Q: The target is a STAS/SEC14 domain-containing protein from the bacterium Hymenobacter, possibly one domain of it, and the binder is a nanobody. These are the two starting chains.
Target: MPASFPTSIAEFVEFHYRPEQGVLTGRWLRPVSARELQQSYEALAAARPTRYWLLDLRRRGPASEDDTHWVLTEFVPGLAATLGGRVYLAFLVAAGHLSPEEQATGSPMVLDETAHVRLFTEETTALAWLNGRQHHDSA
Starting nanobody: QVQLVESGGGLVQPGRSLRLSCAASGYKVQLRNKAWYRQAPGKQRELVASIDVFGDTDYADSVKGRFTISRDNGKNTVYLQMNSLKPEDTAVYYCNVGSGEYWGQGTQVTVSS

The predicted pose of the binder on its target:
Amino acid sequence: MPASFPTSIAEFVEFHYRPEQGVLTGRWLRPVSARELQQSYEALAAARPTRYWLLDLRRRGPASEDDTHWVLTEFVPGLAATLGGRVYLAFLVAAGHLSPEEQATGSPMVLDETAHVRLFTEETTALAWLNGRQHHDSA
Amino acid sequence: QVQLVESGGGLVQPGRSLRLSCAASGYKVQLRNKAWYRQAPGKQRELVASIDVFGDTDYADSVKGRFTISRDNGKNTVYLQMNSLKPEDTAVYYCNVGSGEYWGQGTQVTVSS
Repeated sequence: MPASFPTSIAEFVEFHYRPEQGVLTGRWLRPVSARELQQSYEALAAARPTRYWLLDLRRRGPASEDDTHWVLTEFVPGLAATLGGRVYLAFLVAAGHLSPEEQATGSPMVLDETAHVRLFTEETTALAWLNGRQHHDSA
Repeated sequence: QVQLVESGGGLVQPGRSLRLSCAASGYKVQLRNKAWYRQAPGKQRELVASIDVFGDTDYADSVKGRFTISRDNGKNTVYLQMNSLKPEDTAVYYCNVGSGEYWGQGTQVTVSS
């Protein structure tokens, strides 16, 4: 398994895999184009076969409504189908993007049979949520 | 079907506050950008505030610092907190989902002494 992306991809997105948790963390390093966004998701899916993802959007820059729709309605369900199970995805967003109430538990975006997707402003809260999902699934 | 129901409008004195709510229902409506628009008599409808699916916000210059858009995805609801209201804020306020795709019926806000 590669430890990092090729140089052309690594310019704008990096990954880290936590084998003890089975969590793939992806981080955008700068604003990206629509093409670079799609390349990022494809590279992340190829990096490790896991259903538990943390994605740090804080430096990604804006994404169009169409690109966001593609990620959540095409890419994520396709990943769930490929991996044979529900995908859990935590998006890490900037601190003012969630209310104080939402910051404590995260903000749900998708809650269906193919995916559970939530927004968080703190990485530790996001990881705790993903760990809780893994323990629930393996029980 | 998508349904948008606004509430919280009314008649208030200048300098006071109101909070508008828009309760939305429908499959994956929370995956859409949400906004508040307003239309005063004889004027075109104008964007007041928007919030994207990730929580990033934008405001018309005339309301910056006074109005705050927010949302609660768990309740599928978007809010507009309107502070320091002025007579020029008098309008019908409309909830919008999906960049113009769905509109509420509107709620009247009137600011006058």
Which part of the target does the nanobody meet, and how?

A: The site is a largely nonpolar patch with a charged, polar rim. Target residues L57, F91, L98, M109, V110 and L119 supply most of the greasy surface, while E65, H97, E101 and E102 bring charge and polarity. On the nanobody, F54 in CDR2 is the main anchor, reaching L57, T68, F91, M109 and L119. CDR1 runs past M109, V110 and E65, and framework residue N73 bonds near E102, S107 and P108. Nanobody residues are numbered straight along the chain. Every structure and every outcome discussed here is a computed prediction, not a measurement.

Q: Trial 1 makes two replacements, L to I at position 31 in CDR1 and G to A at position 55 in CDR2. L31 lies against the target's M109 and V110, and G55 only grazes H97. What happens?

A: Predicted affinity stays about level, so the template is unchanged. I31 now rests on L72 and M109, and A55 reaches L98, but N73 loses its hydrogen bond to S107. Both replacements keep the surface nonpolar and change its size little, which may be why so little shifts.

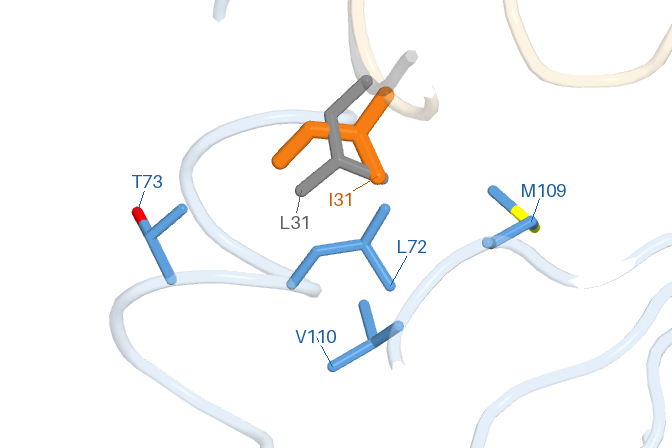
L31I in close-up, with the old side chain in gray, the new one in orange and target residues L72, T73, M109 and V110 in blue. Here and below, any dashes link polar atoms that lie close in one sampled model; some don't hold up in repeat predictions, and the text doesn't count them.

Q: Trial 2 is N to V at position 33, in CDR1. N33 sits against the target's E65, and its backbone hydrogen-bonds to that residue. How does V do?

A: Predicted affinity falls, and the template keeps N33. The model gives no dependable placement for the variant, so its new contacts cannot be read. A likely factor is polarity: valine offers nothing polar to a charged glutamate.

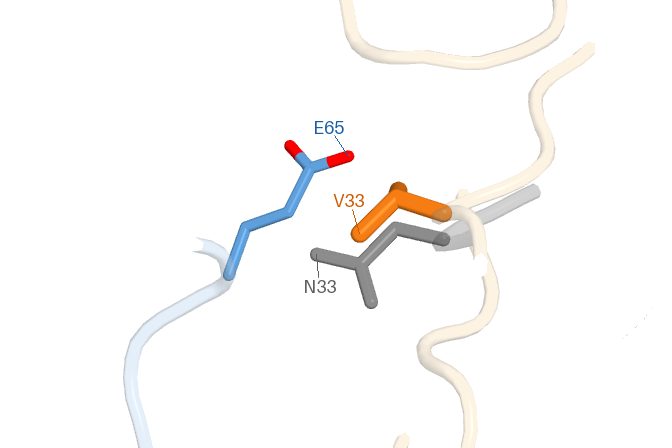
N33V in close-up, beside target residue E65.

Q: Trial 3 returns to position 55 in CDR2, this time with G to E. G55 makes only slight contact with the target's H97. Does a charged side chain help?

A: No, predicted affinity falls and G55 stays. The variant's pose is too uncertain to show what E55 would touch. Target acids E101 and E102 belong to the same site, so added negative charge may be unwelcome.

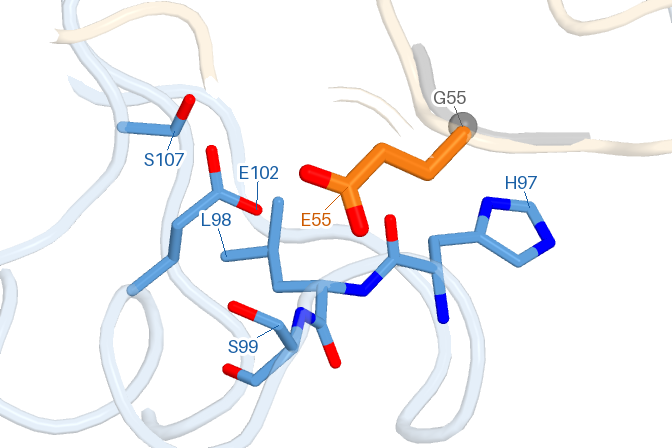
G55E laid onto the earlier design's pose, with target residues H97, L98, S99, E102 and S107.

Q: Trial 4 pairs K to Q at position 28 in CDR1 with F to S at position 54 in CDR2. K28 brushes the target's T73 and D112. F54 fills the patch formed by L57, T68, F91, M109 and L119, and its backbone hydrogen-bonds to H97. What follows?

A: Predicted affinity falls a long way, and neither replacement is kept. No reliable complex emerges from the model. Serine is small and polar, so it probably cannot replace the nonpolar contact of phenylalanine, though the pairing leaves the share of K28Q unknown.

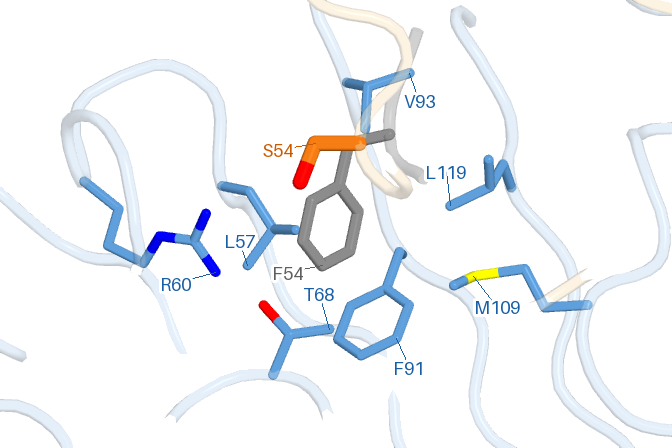
F54S laid onto the earlier design's pose, with target residues L57, R60, T68, F91, V93, M109 and L119.

Q: Trial 5 combines K to H at position 28 with V to N at position 53 in CDR2. K28 has its light contact with T73 and D112, and V53 lies against the target's M109. Where does this lead?

A: Predicted affinity drops sharply, so the template still has K28 and V53. Again the computed placement is not trustworthy enough to describe contacts. Polar asparagine is a plausible mismatch for nonpolar M109, but K28H changes too, and the two effects cannot be separated.

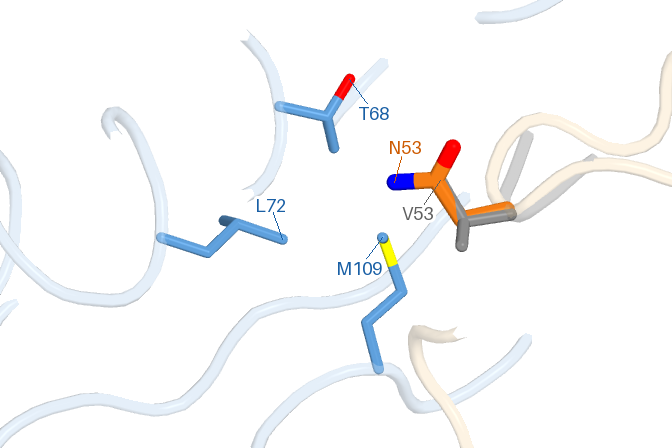
V53N laid onto the earlier design's pose, with target residues T68, L72 and M109.

Q: Trial 6 changes K to L at position 28 and Q to G at position 30, both in CDR1. K28 touches T73 and D112 lightly, while the Q30 side chain hydrogen-bonds to the backbone of the target's M109 and rests on that residue. What is the result?

A: Predicted affinity falls heavily, and both original residues remain. The model does not settle on a clear pose. Glycine has no side chain with which to keep the Q30 contacts, and leucine removes a positive charge; either could matter, and the trial does not say which.

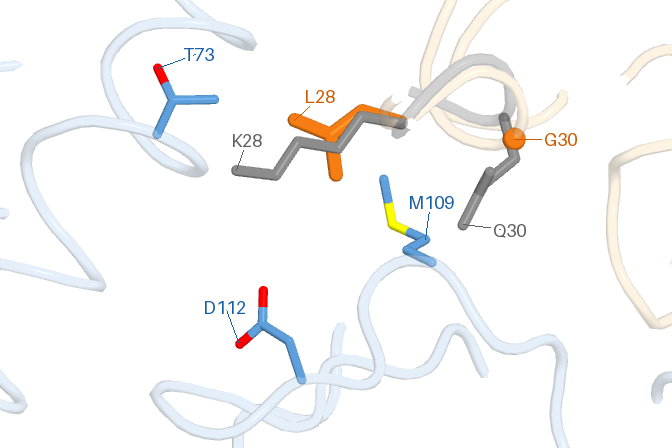
K28L and Q30G laid onto the earlier design's pose, with target residues T73, M109 and D112.

Q: Trial 7 is a single replacement, V to A at position 53. V53 rests on the target's M109. What does trimming it do?

A: Predicted affinity rises, and A53 enters the template. A53 only skims T68, M109 and L119, while K28 now lies against T73, and D72 is no longer listed close to the like-charged E101. The gain comes with less direct contact at position 53, so a smaller nonpolar side chain may simply fit better there.

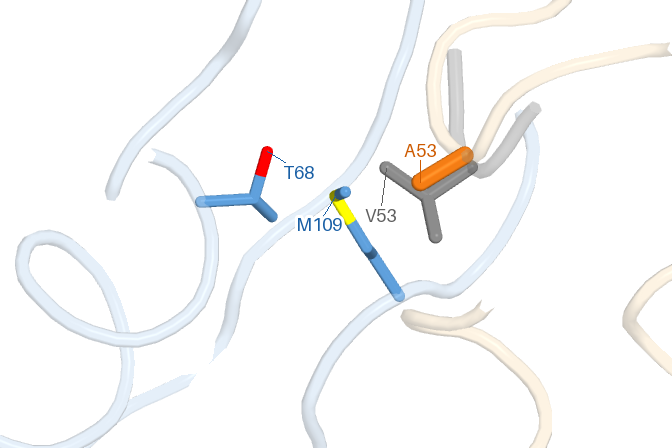
V53A in close-up, with target residues T68 and M109.

Q: Trial 8 starts from the template with A53 and makes two CDR2 replacements, G to L at position 55 and D to E at position 56. G55 grazes the target's H97, and D56 lies against that same residue. How do they fare together?

A: Predicted affinity rises again, and both L55 and E56 are carried forward. L55 rests on L98 and L119, whereas E56 holds no lasting contact. Framework R71 gains a salt bridge with E102 and a hydrogen bond to S107, while the F54 backbone loses its bond to H97. New nonpolar contact from L55 is a reasonable explanation, but D56E is not tested apart from it.

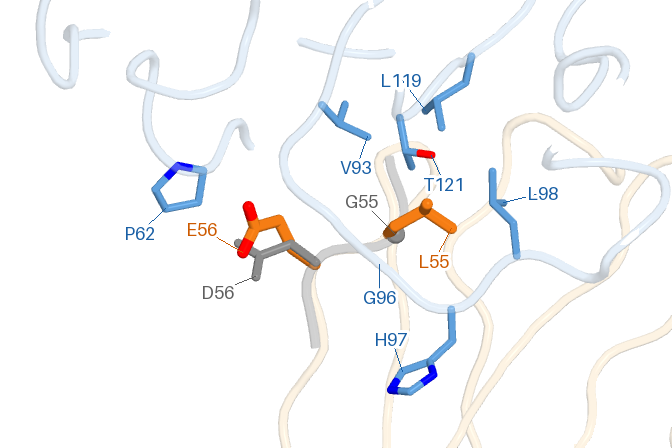
G55L and D56E in close-up, with target residues P62, V93, G96, H97, L98, L119 and T121.

Q: Trial 9 replaces R with P at position 32 in CDR1 and S with L at position 99 in CDR3. In the template R32 forms a salt bridge with the target's E65, and S99 of the nanobody just reaches E65. What changes?

A: Predicted affinity falls steeply, and the template keeps R32 and S99. P32 has no lasting contact, and L99 lies against E65. N33 gains a hydrogen bond to E65, but R71 loses its salt bridge with E102. Losing the positive charge opposite E65 probably hurts, though S99L may contribute.

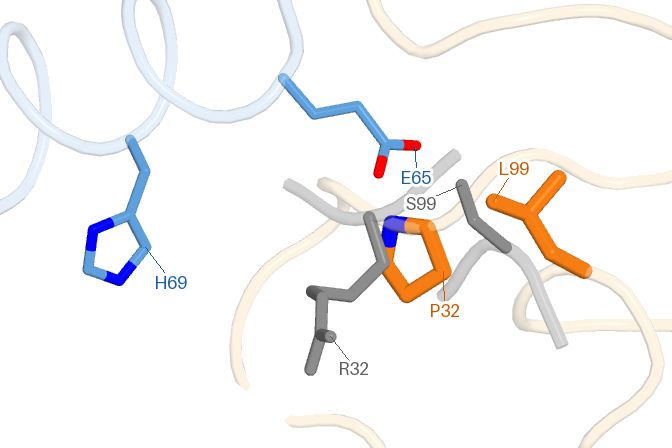
R32P and S99L in close-up, with target residues E65 and H69.

Q: Trial 10 puts V in place of A at position 53 and N in place of S at position 99. A53 skims T68, M109 and L119, and the nanobody's S99 just meets E65. What does the prediction say?

A: Predicted affinity falls, and A53 and S99 stay. V53 regains its contact with M109, N99 does no more than S99 did, and the salt bridge from R32 to E65 disappears. The result agrees with trial 7 in favoring the smaller residue at position 53, but S99N blurs the comparison.

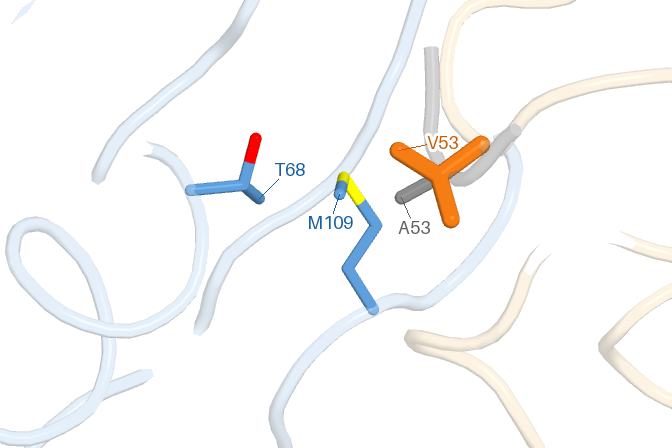
A53V in close-up, with target residues T68 and M109.

Q: Trial 11 joins Q to W at position 30 with F to Y at position 54. Q30 rests on M109, and F54 holds its broad contact with L57, T68, F91, M109 and L119. Do the two aromatics improve matters?

A: They do not: predicted affinity falls, and the template is unchanged. W30 leans on V110 instead of M109. Y54 keeps most of the old contacts, adds R60 and hydrogen-bonds to the target's T68, but loses L119. R71 also gives up its bonds to E102 and S107. The extra hydroxyl of tyrosine may be costly in such a nonpolar patch, though W30 could equally be responsible.

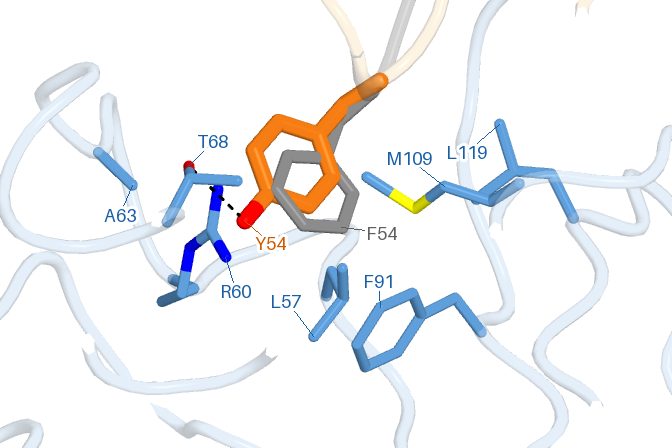
F54Y in close-up, with target residues L57, R60, A63, T68, F91, M109 and L119.

Q: Trial 12 is L to W at position 55, alone. L55 lies against the target's L98 and L119. Is a larger nonpolar side chain better?

A: Predicted affinity falls far, and L55 remains. W55 touches more of the target, namely V93, G96, L98, S107 and L119, yet K28 loses T73 and R71 loses its salt bridge with E102. The added contact at position 55 does not explain the drop; tryptophan's bulk, disturbing its surroundings, is one possibility.

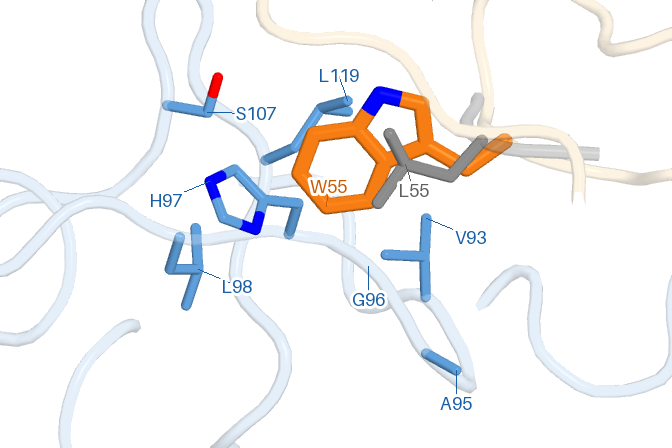
L55W in close-up, with target residues V93, A95, G96, H97, L98, S107 and L119.

Q: Trial 13 replaces Q with L at position 30 and N with R at position 33. Q30 rests on M109; N33 sits against E65 and bonds to it through its backbone. What becomes of these contacts?

A: Predicted affinity falls by a large margin, and both replacements are dropped. L30 has only faint contact with P108 and M109. R33 keeps the backbone bond to E65, but no salt bridge forms there despite the opposite charges, and R71 loses its links to E102 and S107. Arginine may be too large for position 33, but L30 is a confounder.

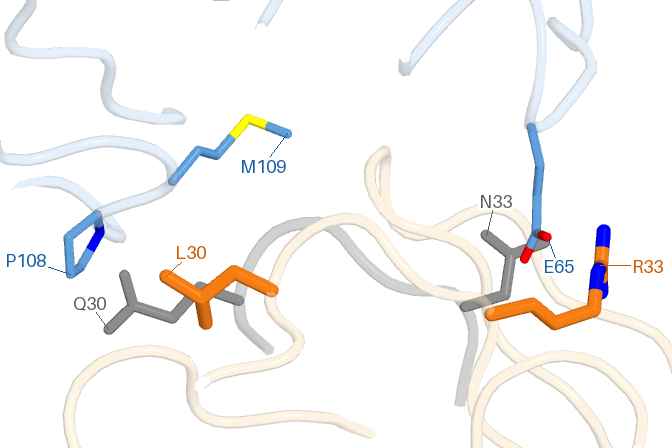
Q30L and N33R in close-up, with target residues E65, P108 and M109.

Q: Trial 14 changes neighbors in CDR1, L to P at position 31 and R to V at position 32. L31 rests on L72, M109 and V110, and R32 has its salt bridge with E65. What is the outcome?

A: Predicted affinity falls, so L31 and R32 stay. P31 loses hold of the target, while V32 lies against E65 and T68. The N33 backbone bond to E65 is gone too. Valine cannot answer the charge of E65, a likely part of the loss, alongside the missing contacts at position 31.

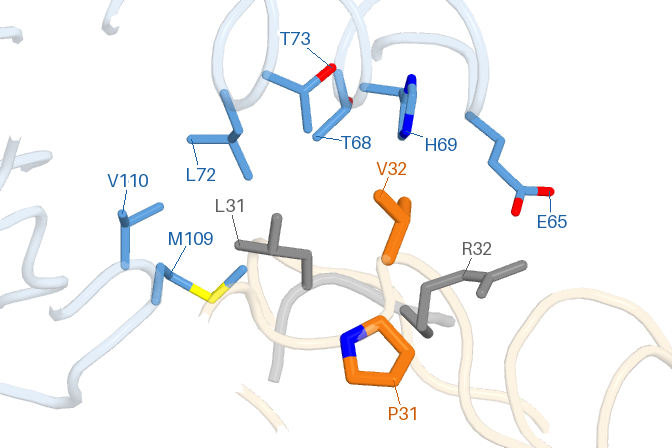
L31P and R32V in close-up, with target residues E65, T68, H69, L72, T73, M109 and V110.

Q: Trial 15 introduces two tyrosines, Q to Y at position 30 and G to Y at position 98 in CDR3. Q30 rests on M109, and G98 just brushes E65. How does the nanobody respond?

A: Predicted affinity falls strongly, and neither tyrosine is kept. Y30 still rests on M109 and Y98 still only brushes E65, while L31 loses M109 and K28 loses T73. The listed contacts do not account for so large a drop; the added bulk may be at fault, at either position.

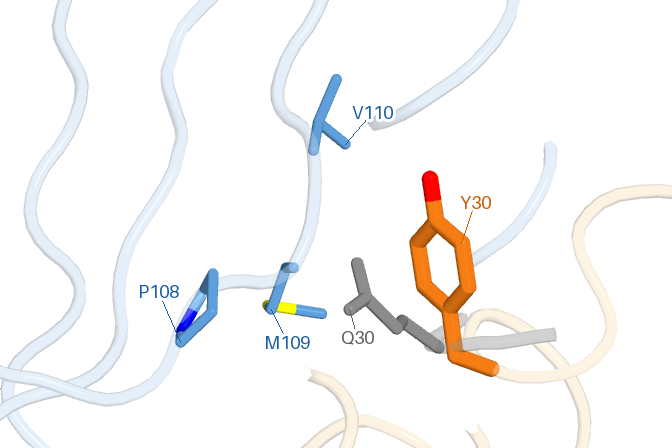
Q30Y in close-up, with target residues P108, M109 and V110.

Q: Trial 16 places F for L at position 31 and G for L at position 55. L31 touches L72, M109 and V110, and L55 touches L98 and L119. What does this exchange do?

A: Predicted affinity falls, and both leucines stay. F31 keeps all its old contacts and adds T73, but G55 merely grazes H97. The F54 backbone regains its bond to H97, while R71 loses its bond to S107. Losing the nonpolar side chain at position 55 is the likelier cause, though F31 is not tested alone.

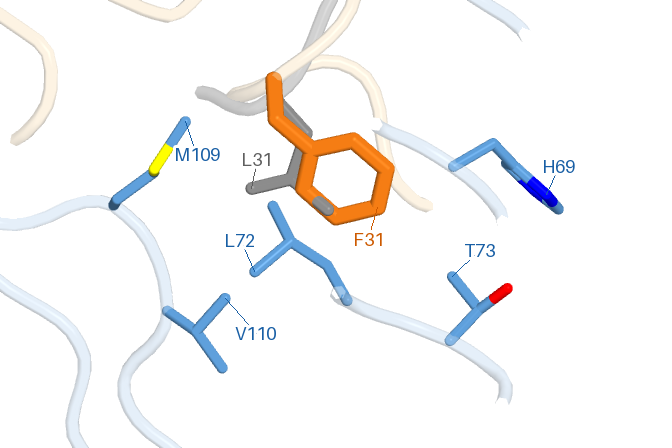
L31F in close-up, with target residues H69, L72, T73, M109 and V110.

Q: Trial 17 makes two CDR1 replacements, L to Y at position 31 and N to S at position 33. L31 rests on L72, M109 and V110, and N33 sits against E65 with its backbone bond. What follows?

A: Predicted affinity rises, and Y31 and S33 join the template. Y31 hydrogen-bonds to the target's H69 and lies against L72, T73 and M109. S33 keeps the backbone bond to E65 and has a further hydrogen bond to it. R71 loses its salt bridge with E102, so the gain is not free. Tyrosine combines an aromatic ring with a polar group, which may suit this mixed surface, but the two replacements are not separated.

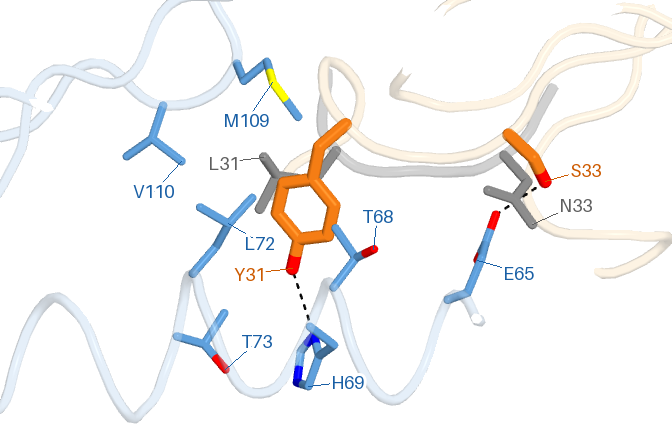
L31Y and N33S in close-up, with target residues E65, T68, H69, L72, T73, M109 and V110.

Q: Which design stands best overall, and how does it compare with the start?

A: It is the template after trial 17, carrying L31Y, N33S, V53A, G55L and D56E. Its predicted affinity is far above that of the starting nanobody, and its modelled interface is confident. Whether it binds in reality is unknown.
Best design: QVQLVESGGGLVQPGRSLRLSCAASGYKVQYRSKAWYRQAPGKQRELVASIDAFLETDYADSVKGRFTISRDNGKNTVYLQMNSLKPEDTAVYYCNVGSGEYWGQGTQVTVSS

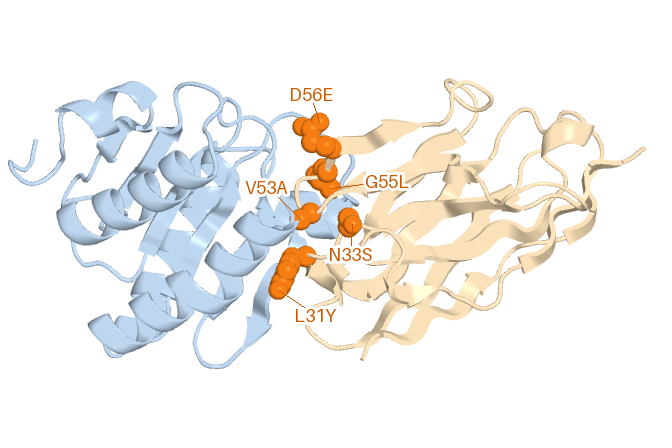
The whole final complex, with the target in pale blue, the binder in pale orange and the side chains that differ from the start as orange spheres.

Q: What, then, does this target want from a binder?

A: The predictions favor a nonpolar core with polar contacts around it. At position 54, phenylalanine is the residue to keep, since the trials with S and Y both fall, though each has a partner replacement. Position 53 favors a small nonpolar side chain: A beats V directly, and N fares badly in a pair. Position 55 favors leucine against L98 and L119; E and W lose on their own, A changes little beside L31I, and the gain with L comes alongside D56E, whose own value is unknown.

In CDR1, position 32 favors arginine facing E65, as both trials that remove it fall. Position 33 appears to want something small and polar near E65: V loses alone, R loses in a pair, and S wins in one. At position 31, tyrosine looks promising against H69, L72, T73 and M109, but its gain is shared with S33. Position 30 favors glutamine, since G, W, L and Y all sit in trials that fall, and K28 is best left alone for the same reason. Changes at positions 98 and 99 in CDR3 bring no gain, again only in pairs. Framework residues R71, N73 and G74 bond around E102, S107 and P108 in the final model; they are never replaced, so keeping them is the cautious choice. What the predictions advise against is polar substitution in the core, excess bulk at position 55, and loss of the positive charge facing E65.